Minibinder mutations against LptA

The target was the lipopolysaccharide export system protein LptA from Pseudomonadota.

Target sequence: MHTLKMGCYAALCAALLASPAHAEKADRDKPVNLEADMVTIDDIRKVSVYQGNVILSQGTLMLRADRVQATQNAEGLDTLSATGRPATFRQKLDGRDEFIDGFADRIEYNSVNSQLEMIGQAQLRRGSDELRGAQISYNANTEFYKVVGQPDAKTPAGRVRAVIRPKPRTDQPAEKP

Starting binder sequence: SIRITVSAASGRDALRALPEIVAVFAARNGAPLSREELRRIERRAERRLRRQGIDARVRISVR

Predicted structure:
Amino acid sequence: MHTLKMGCYAALCAALLASPAHAEKADRDKPVNLEADMVTIDDIRKVSVYQGNVILSQGTLMLRADRVQATQNAEGLDTLSATGRPATFRQKLDGRDEFIDGFADRIEYNSVNSQLEMIGQAQLRRGSDELRGAQISYNANTEFYKVVGQPDAKTPAGRVRAVIRPKPRTDQPAEKP
Amino acid sequence: SIRITVSAASGRDALRALPEIVAVFAARNGAPLSREELRRIERRAERRLRRQGIDARVRISVR
């Protein structure tokens, strides 16, 4: 019986020592969870607003904000706009034991192309690497990102700032299991 | 606080479902206090979503 042999037994904990090629399923296949203190809707404009300690998650993807607004238009585009002090985003990178974290005054997510825009004092962190700018684009499917500073003049400097740290060499001792 | 869980064929469908689920939940005047009321809301939301071409399972909990 394949369910018994593959069940969520303690073997999954031991599987953490296995090849990264067997990482979890893509987050887009997981249920979407949303938590908020208050939810309201504008029936005329088809806009829903989630307020207070908002947490949106799907698998390893987690978004935290003070307020989230969801809008659906006639073109079928589904966009979420999250605002906070800051709004935050985290996701596990496919096939790696590594997370990417994002911070901004506002985070906009487009579910059609998986594009995520961090707007206002944007910061993106991946391991020891850090990017800062007025706006940072990130694609959750390709894991590609870029900084957009100068066309968005909301920050007086409008400058791109990057801190890139050399990764440690791979002659790593197996001291930590 | 309110928690909504949506399982659909894709994350896009799940996100598209959220405003409709909120609309059905908000149409109630007052806080739903019982499991039975929440189940009724969940089934109504699922029915509306299916009419829109979204096959989703909805779970709502209130704390």

All structures and effects described here are unverified model predictions, not measurements.

Round 1. S7Q+R12I changed the binder's S7, which lay against target P31, and R12, which touched target V112 and formed a salt bridge with target D78. The model suggested much looser binding than for the starting design, which remained the parent sequence. No reliable pose emerged. Isoleucine could not keep the salt bridge, but either mutation may have been responsible.

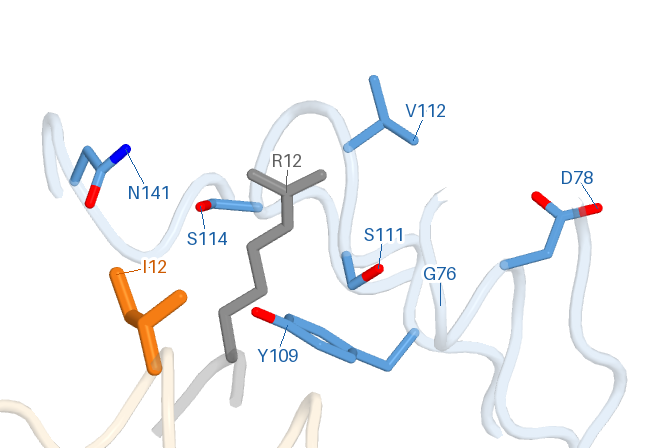
R12I near target D78 and V112, with the old side chain gray, the new one orange and target residues blue. Dashes in these pictures mark polar contacts in a single prediction; the description keeps to bonds found in a majority of the models.

Round 2. I4E+R16E replaced I4, whose backbone paired with target L34, and R16, another salt-bridge partner of target D78. The predicted hold was far looser, and the parent sequence stayed. The model could not place the variant with confidence, possibly because a charge suited the nonpolar surroundings of position 4 poorly.

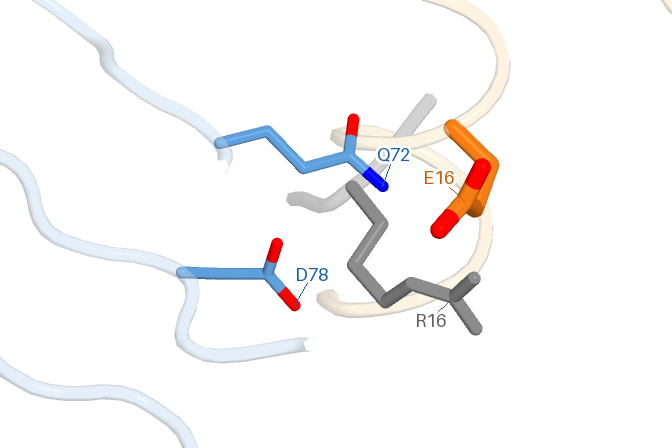
R16E overlaid on the parent pose, with target Q72 and D78.

Round 3. I2L+A14P+V22A altered I2, backbone-bonded to target A36, and two helix residues: A14, against target V32, and V22, against target V39, I41, S48 and Y50. The modeled grip was far tighter, and this became the parent sequence. L2 kept the backbone bond and reached target V39, P14 stayed on target V32, and A22 only grazed its neighbors. The binder's V6, D13 and L15 gained contacts with target V32, Q58 and L77, respectively, while G11 lost its bond to target R28. The smaller alanine may have let the helix settle, though no mutation was tested alone.

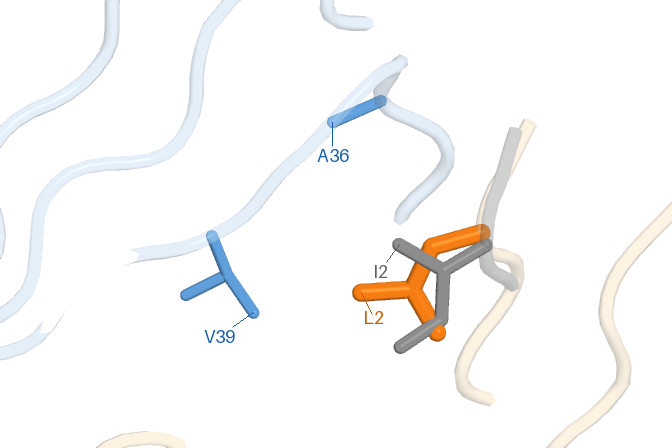
I2L with target A36 and V39.

Round 4. I4P+V6L+L18F changed strand residues I4 and V6, paired with target L34 and V32, and helix residue L18, also against target V32. The predicted consequence for complex formation was a large loss, so the parent sequence stood. No dependable pose was found. Proline lacks a backbone amide hydrogen and probably disrupted strand pairing.

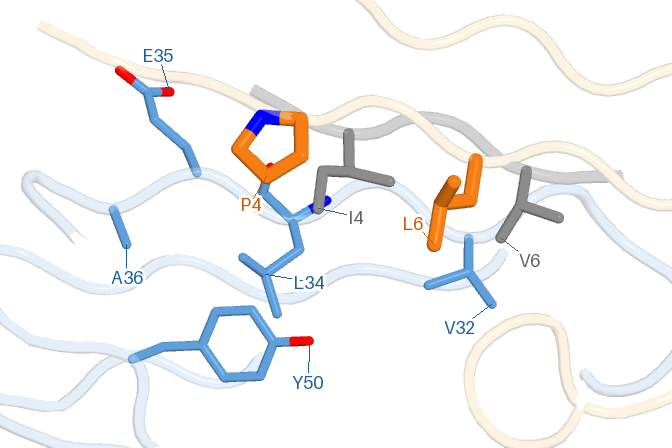
I4P+V6L overlaid on the parent pose, with target V32, L34 and Y50.

Round 5. L2M+P14I+R16E replaced L2, on target A36 and V39, P14, on target V32, and R16, now only brushing target L77, S111 and V112. The model suggested much weaker binding, and the mutations were dropped. The pose was uncertain, and the contacts did not reveal a cause.

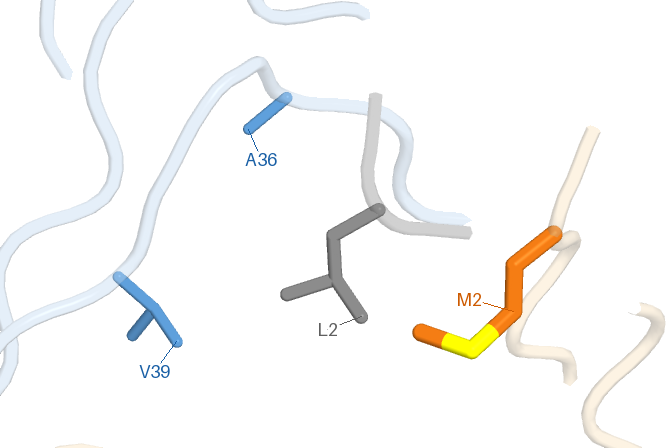
L2M overlaid on the parent pose, with target A36 and V39.

Round 6. L15Q+A23R changed L15, nestled among target V32, L56, L77, L80 and Y109, and A23, which grazed target I41. This left the predicted hold far looser than that of the parent sequence, which was kept. There was no trustworthy pose. Polar glutamine was probably a poor fit for that hydrophobic patch.

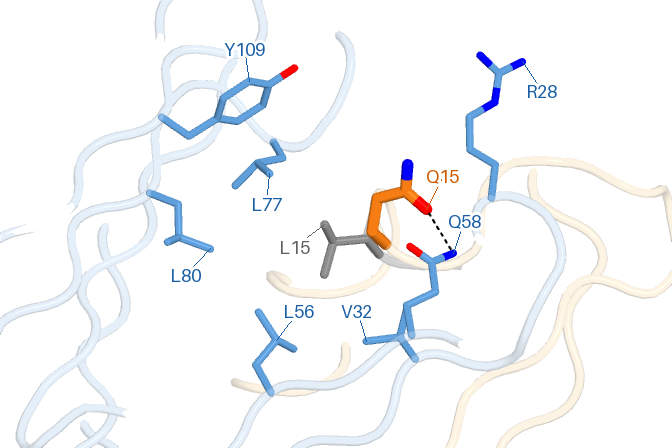
L15Q with target V32, L56, L77, L80 and Y109.

Round 7. S1N+F25I replaced S1, lightly touching target E35, A36 and D37, and F25, resting on target V39. The variant's modeled grip was much looser, and it was discarded. I25 hardly reached target V39, the binder's V6 lost its packing on target V32, and L15 and P19 left target L77. R16 regained its salt bridge to target D78, which apparently could not offset the lost packing.

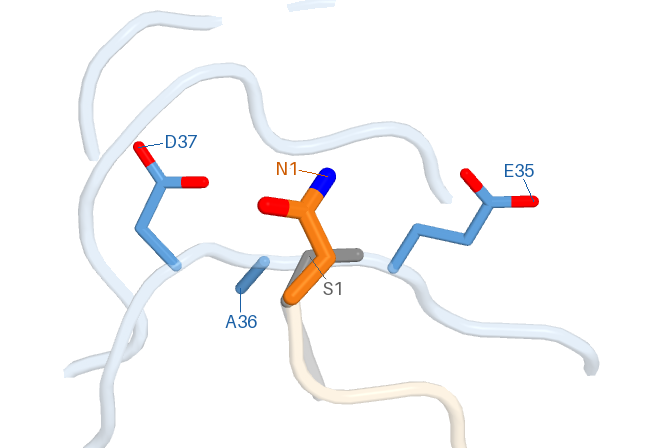
S1N with target E35, A36 and D37.

Round 8. S1V+L2R+L18F changed the lightly engaged S1, along with L2 and L18, which lay against target V39 and V32. The computed consequence was a large loss of binding, leaving the parent sequence in place. No convincing pose formed. A charge at position 2 or a ring at position 18 may have spoiled the nonpolar fit.

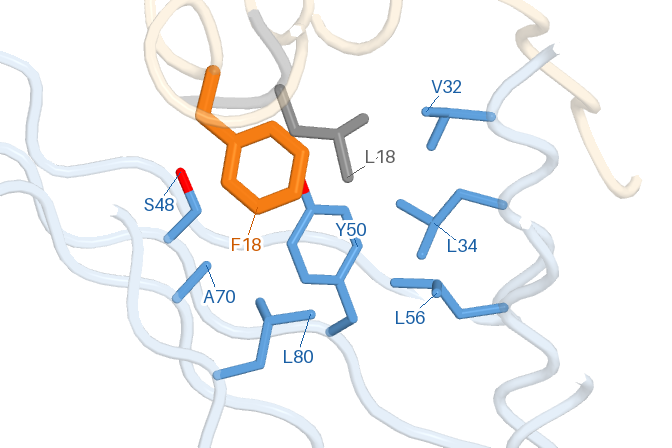
L18F with target V32, L34, Y50 and L56.

Round 9. D13T+L18Y+R48D replaced D13, salt-bridged to target R28 and hydrogen-bonded to target Q58, L18, on target V32, and R48, which had no lasting target contact. The model suggested far looser binding, and the parent sequence was retained. The variant had no reliable placement. Threonine could not form the salt bridge, and tyrosine may have been too bulky.

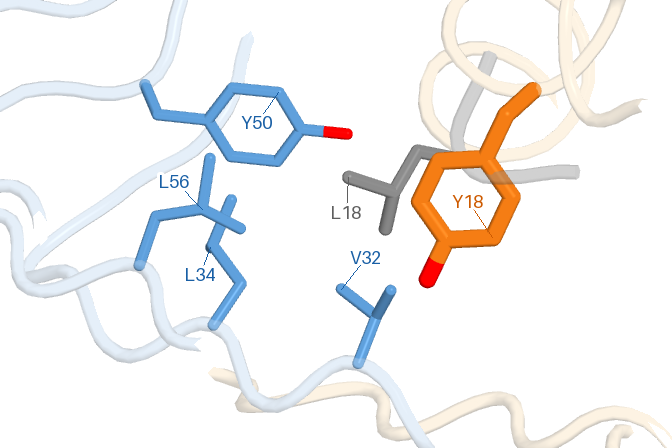
L18Y overlaid on the parent pose, with target V32, L34, Y50 and L56.

Round 10. D13N+P19F+R35E changed D13, the partner of target R28 and Q58, P19, against target Q72 and L77, and R35, with no steady target contact. The predicted hold was much looser, so none was carried forward. N13 lost both partners, and F19 lay against target I41, K46 and V47 instead. Although the binder's I4 gained packing on target L34 and Y50, V6 and L15 lost theirs on target V32 and L77. The large ring may have displaced the helix.

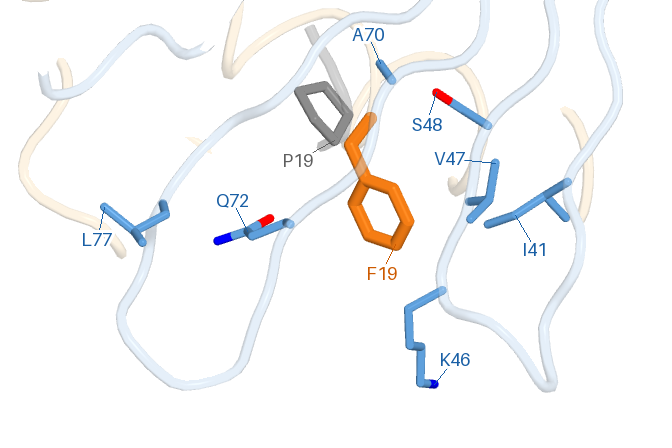
P19F with target I41, K46, V47, Q72 and L77.

Round 11. V6D+R12H+P19Y replaced V6, paired with and resting on target V32, R12, now skimming target R28 and D29, and P19, on target Q72 and L77. The modeled grip was far looser than that of the parent sequence, which stayed. The pose was unresolved. Both a charge beside target V32 and a ring at position 19 were plausible causes.

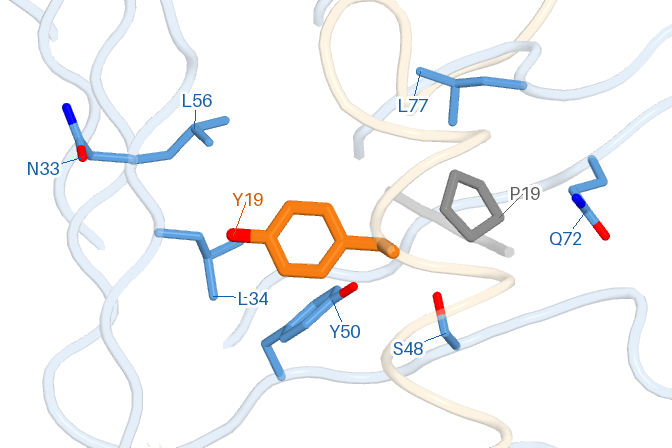
P19Y overlaid on the parent pose, with target S48, Q72 and L77.

Round 12. S1G+L2I+L18R changed the peripheral S1, restored isoleucine where L2 met target V39, and replaced L18 on target V32. The predicted result was a large loss, and the variant was set aside. It had no credible pose. Isoleucine had allowed docking in the starting design, so the charge at nonpolar position 18 seemed the likelier cause.

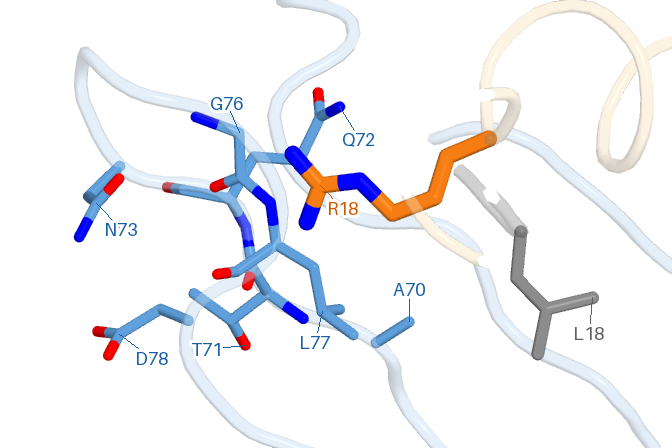
L18R overlaid on the parent pose, with target A70, Q72, L77 and D78.

Round 13. L15M+R16Q+L18I altered L15 in the target's hydrophobic patch, R16, brushing target L77, and L18, on target V32. The model suggested much weaker binding, and the parent sequence remained. Q16 bonded to the target L77 backbone, and I18 touched target V32 and Y50. However, M15 lost target L77, L80 and Y109, and V6 lost its packing on target V32. Side-chain shape probably mattered here as well as hydrophobicity.

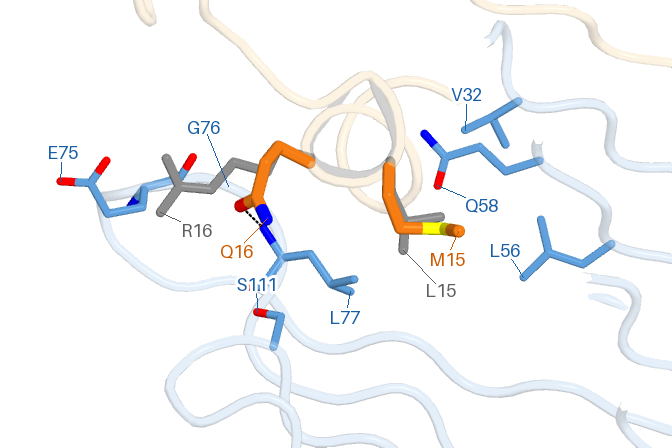
L15M+R16Q with target V32, L56, Q58 and L77.

Round 14. L2K+T5S+V6A changed three strand residues: L2, on target A36 and V39, T5, hydrogen-bonded to target N33, and V6, on target V32. They left the predicted hold far looser and were not kept. The model found no dependable pose. Lysine's charge and alanine's smaller size probably weakened packing along the strand.

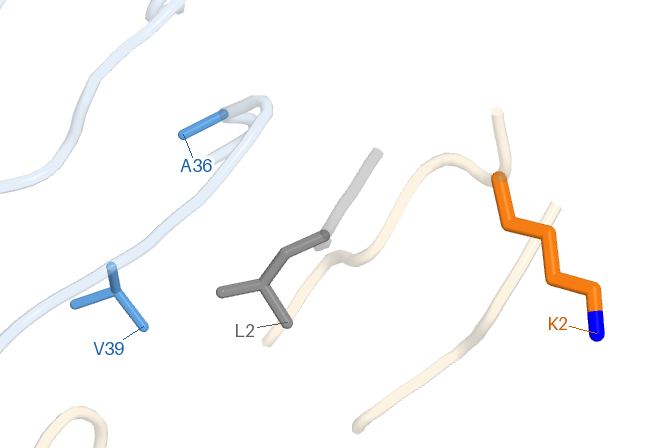
L2K overlaid on the parent pose, with target A36 and V39.

Round 15. L2Q+I4E replaced the strand residues paired with target A36 and L34. The variant's computed grip was much looser, and the parent sequence was unchanged. No reliable pose emerged. Both side chains could support backbone pairing in principle, so the loss of nonpolar character was the likely problem.

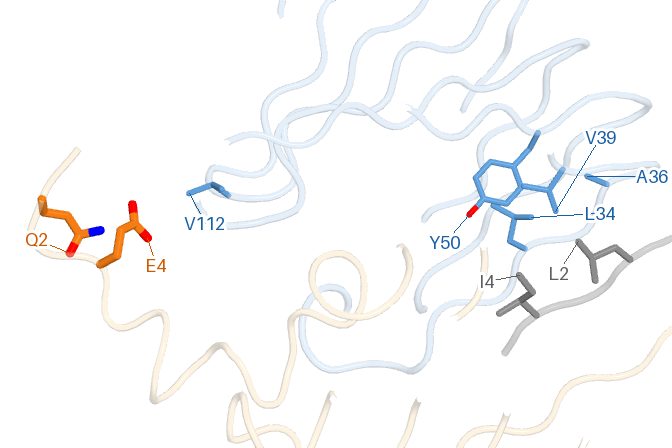
L2Q+I4E overlaid on the parent pose, with target L34, A36, V39 and Y50.

Round 16. R16D+A23K changed two helix residues with only glancing contacts, R16 near target L77, S111 and V112, and A23 near target I41. The predicted consequence was a clear gain, and this became the parent sequence. D16 hydrogen-bonded to the target L77 backbone, while K23 lay along target I41 and bonded to target Q72. The binder's R12 and L18 gained hydrogen bonds with target E75 and Y50, and D13 settled against target R28, although L15 lost target Y109. The new bonds may have anchored the helix, but neither mutation could be credited alone.

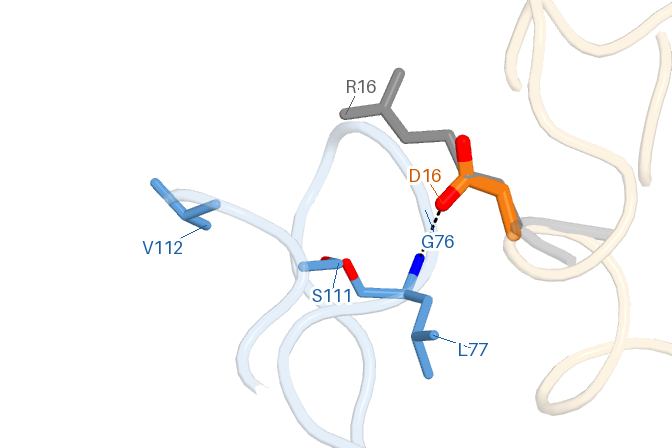
R16D with target G76, L77, S111 and V112.

Round 17. D13N+A26L replaced D13, bonded to target R28 and Q58, and A26, against target T40 and I41. The model suggested looser binding, so the parent sequence stood. N13 kept both neighbors but lost the salt bridge. L26 added target V39, while the binder's L18 and K23 lost packing on target V32 and I41. The missing charge or the added bulk could explain the decline.

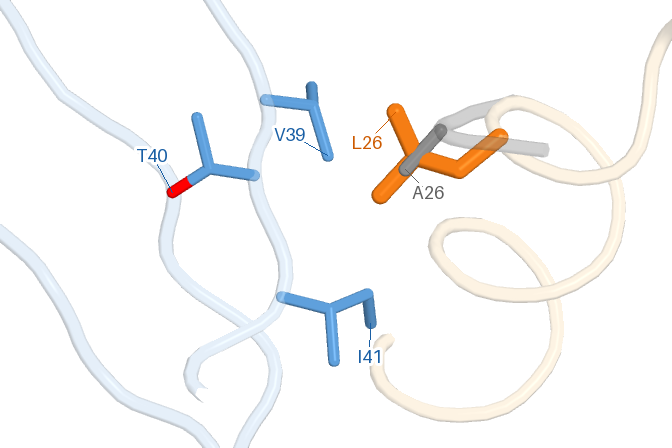
A26L with target V39, T40 and I41.

Round 18. L15Q+P19F changed L15, on target V32, L56 and L77, and P19, which lay against target A70, Q72 and L77 and made a backbone hydrogen bond to target S48. The predicted hold was far looser, and both were dropped. No trustworthy pose was found, probably because position 15 became polar, position 19 became bulky, or both.

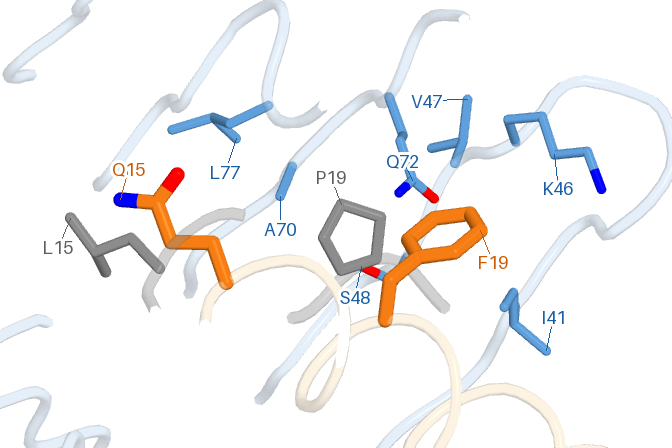
L15Q+P19F with target I41, S48, A70, Q72 and L77.

The best design was that of round 16, carrying I2L+A14P+R16D+V22A+A23K. It had a confidently modeled interface and was predicted to bind far better than the starting design.

Final binder sequence: SLRITVSAASGRDPLDALPEIAKVFAARNGAPLSREELRRIERRAERRLRRQGIDARVRISVR

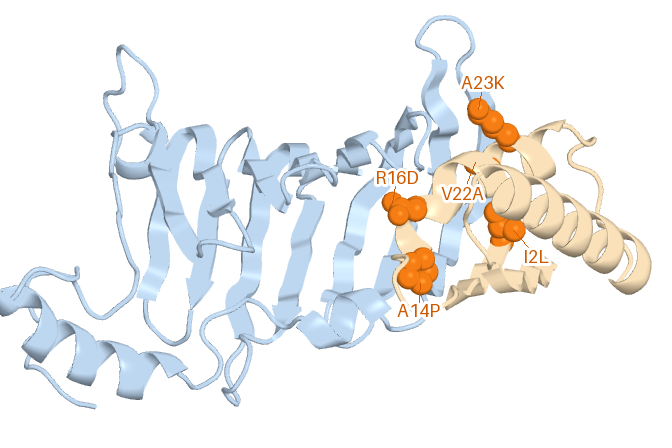
The whole final complex, with the target pale blue, the binder pale orange and the mutated side chains as orange spheres.

The predictions favored a binder strand paired with target V32, L34 and A36, with nonpolar L2, I4 and V6, and with R3 and T5 meeting target E35 and N33. On the binder helix, they favored leucines at 15 and 18 against the hydrophobic surface around target V32, compact P14, P19, A22 and A26, and F25 on target V39. The preferred polar anchors were D13 for target R28 and Q58, D16 for the target L77 backbone, and K23 for target Q72.

The predictions argued against polar or charged residues at binder positions 2, 4, 6, 15 and 18, proline in the strand, aromatic rings at 18 or 19, and removing the charge at 13. Because every round combined mutations, these preferences remained inferences.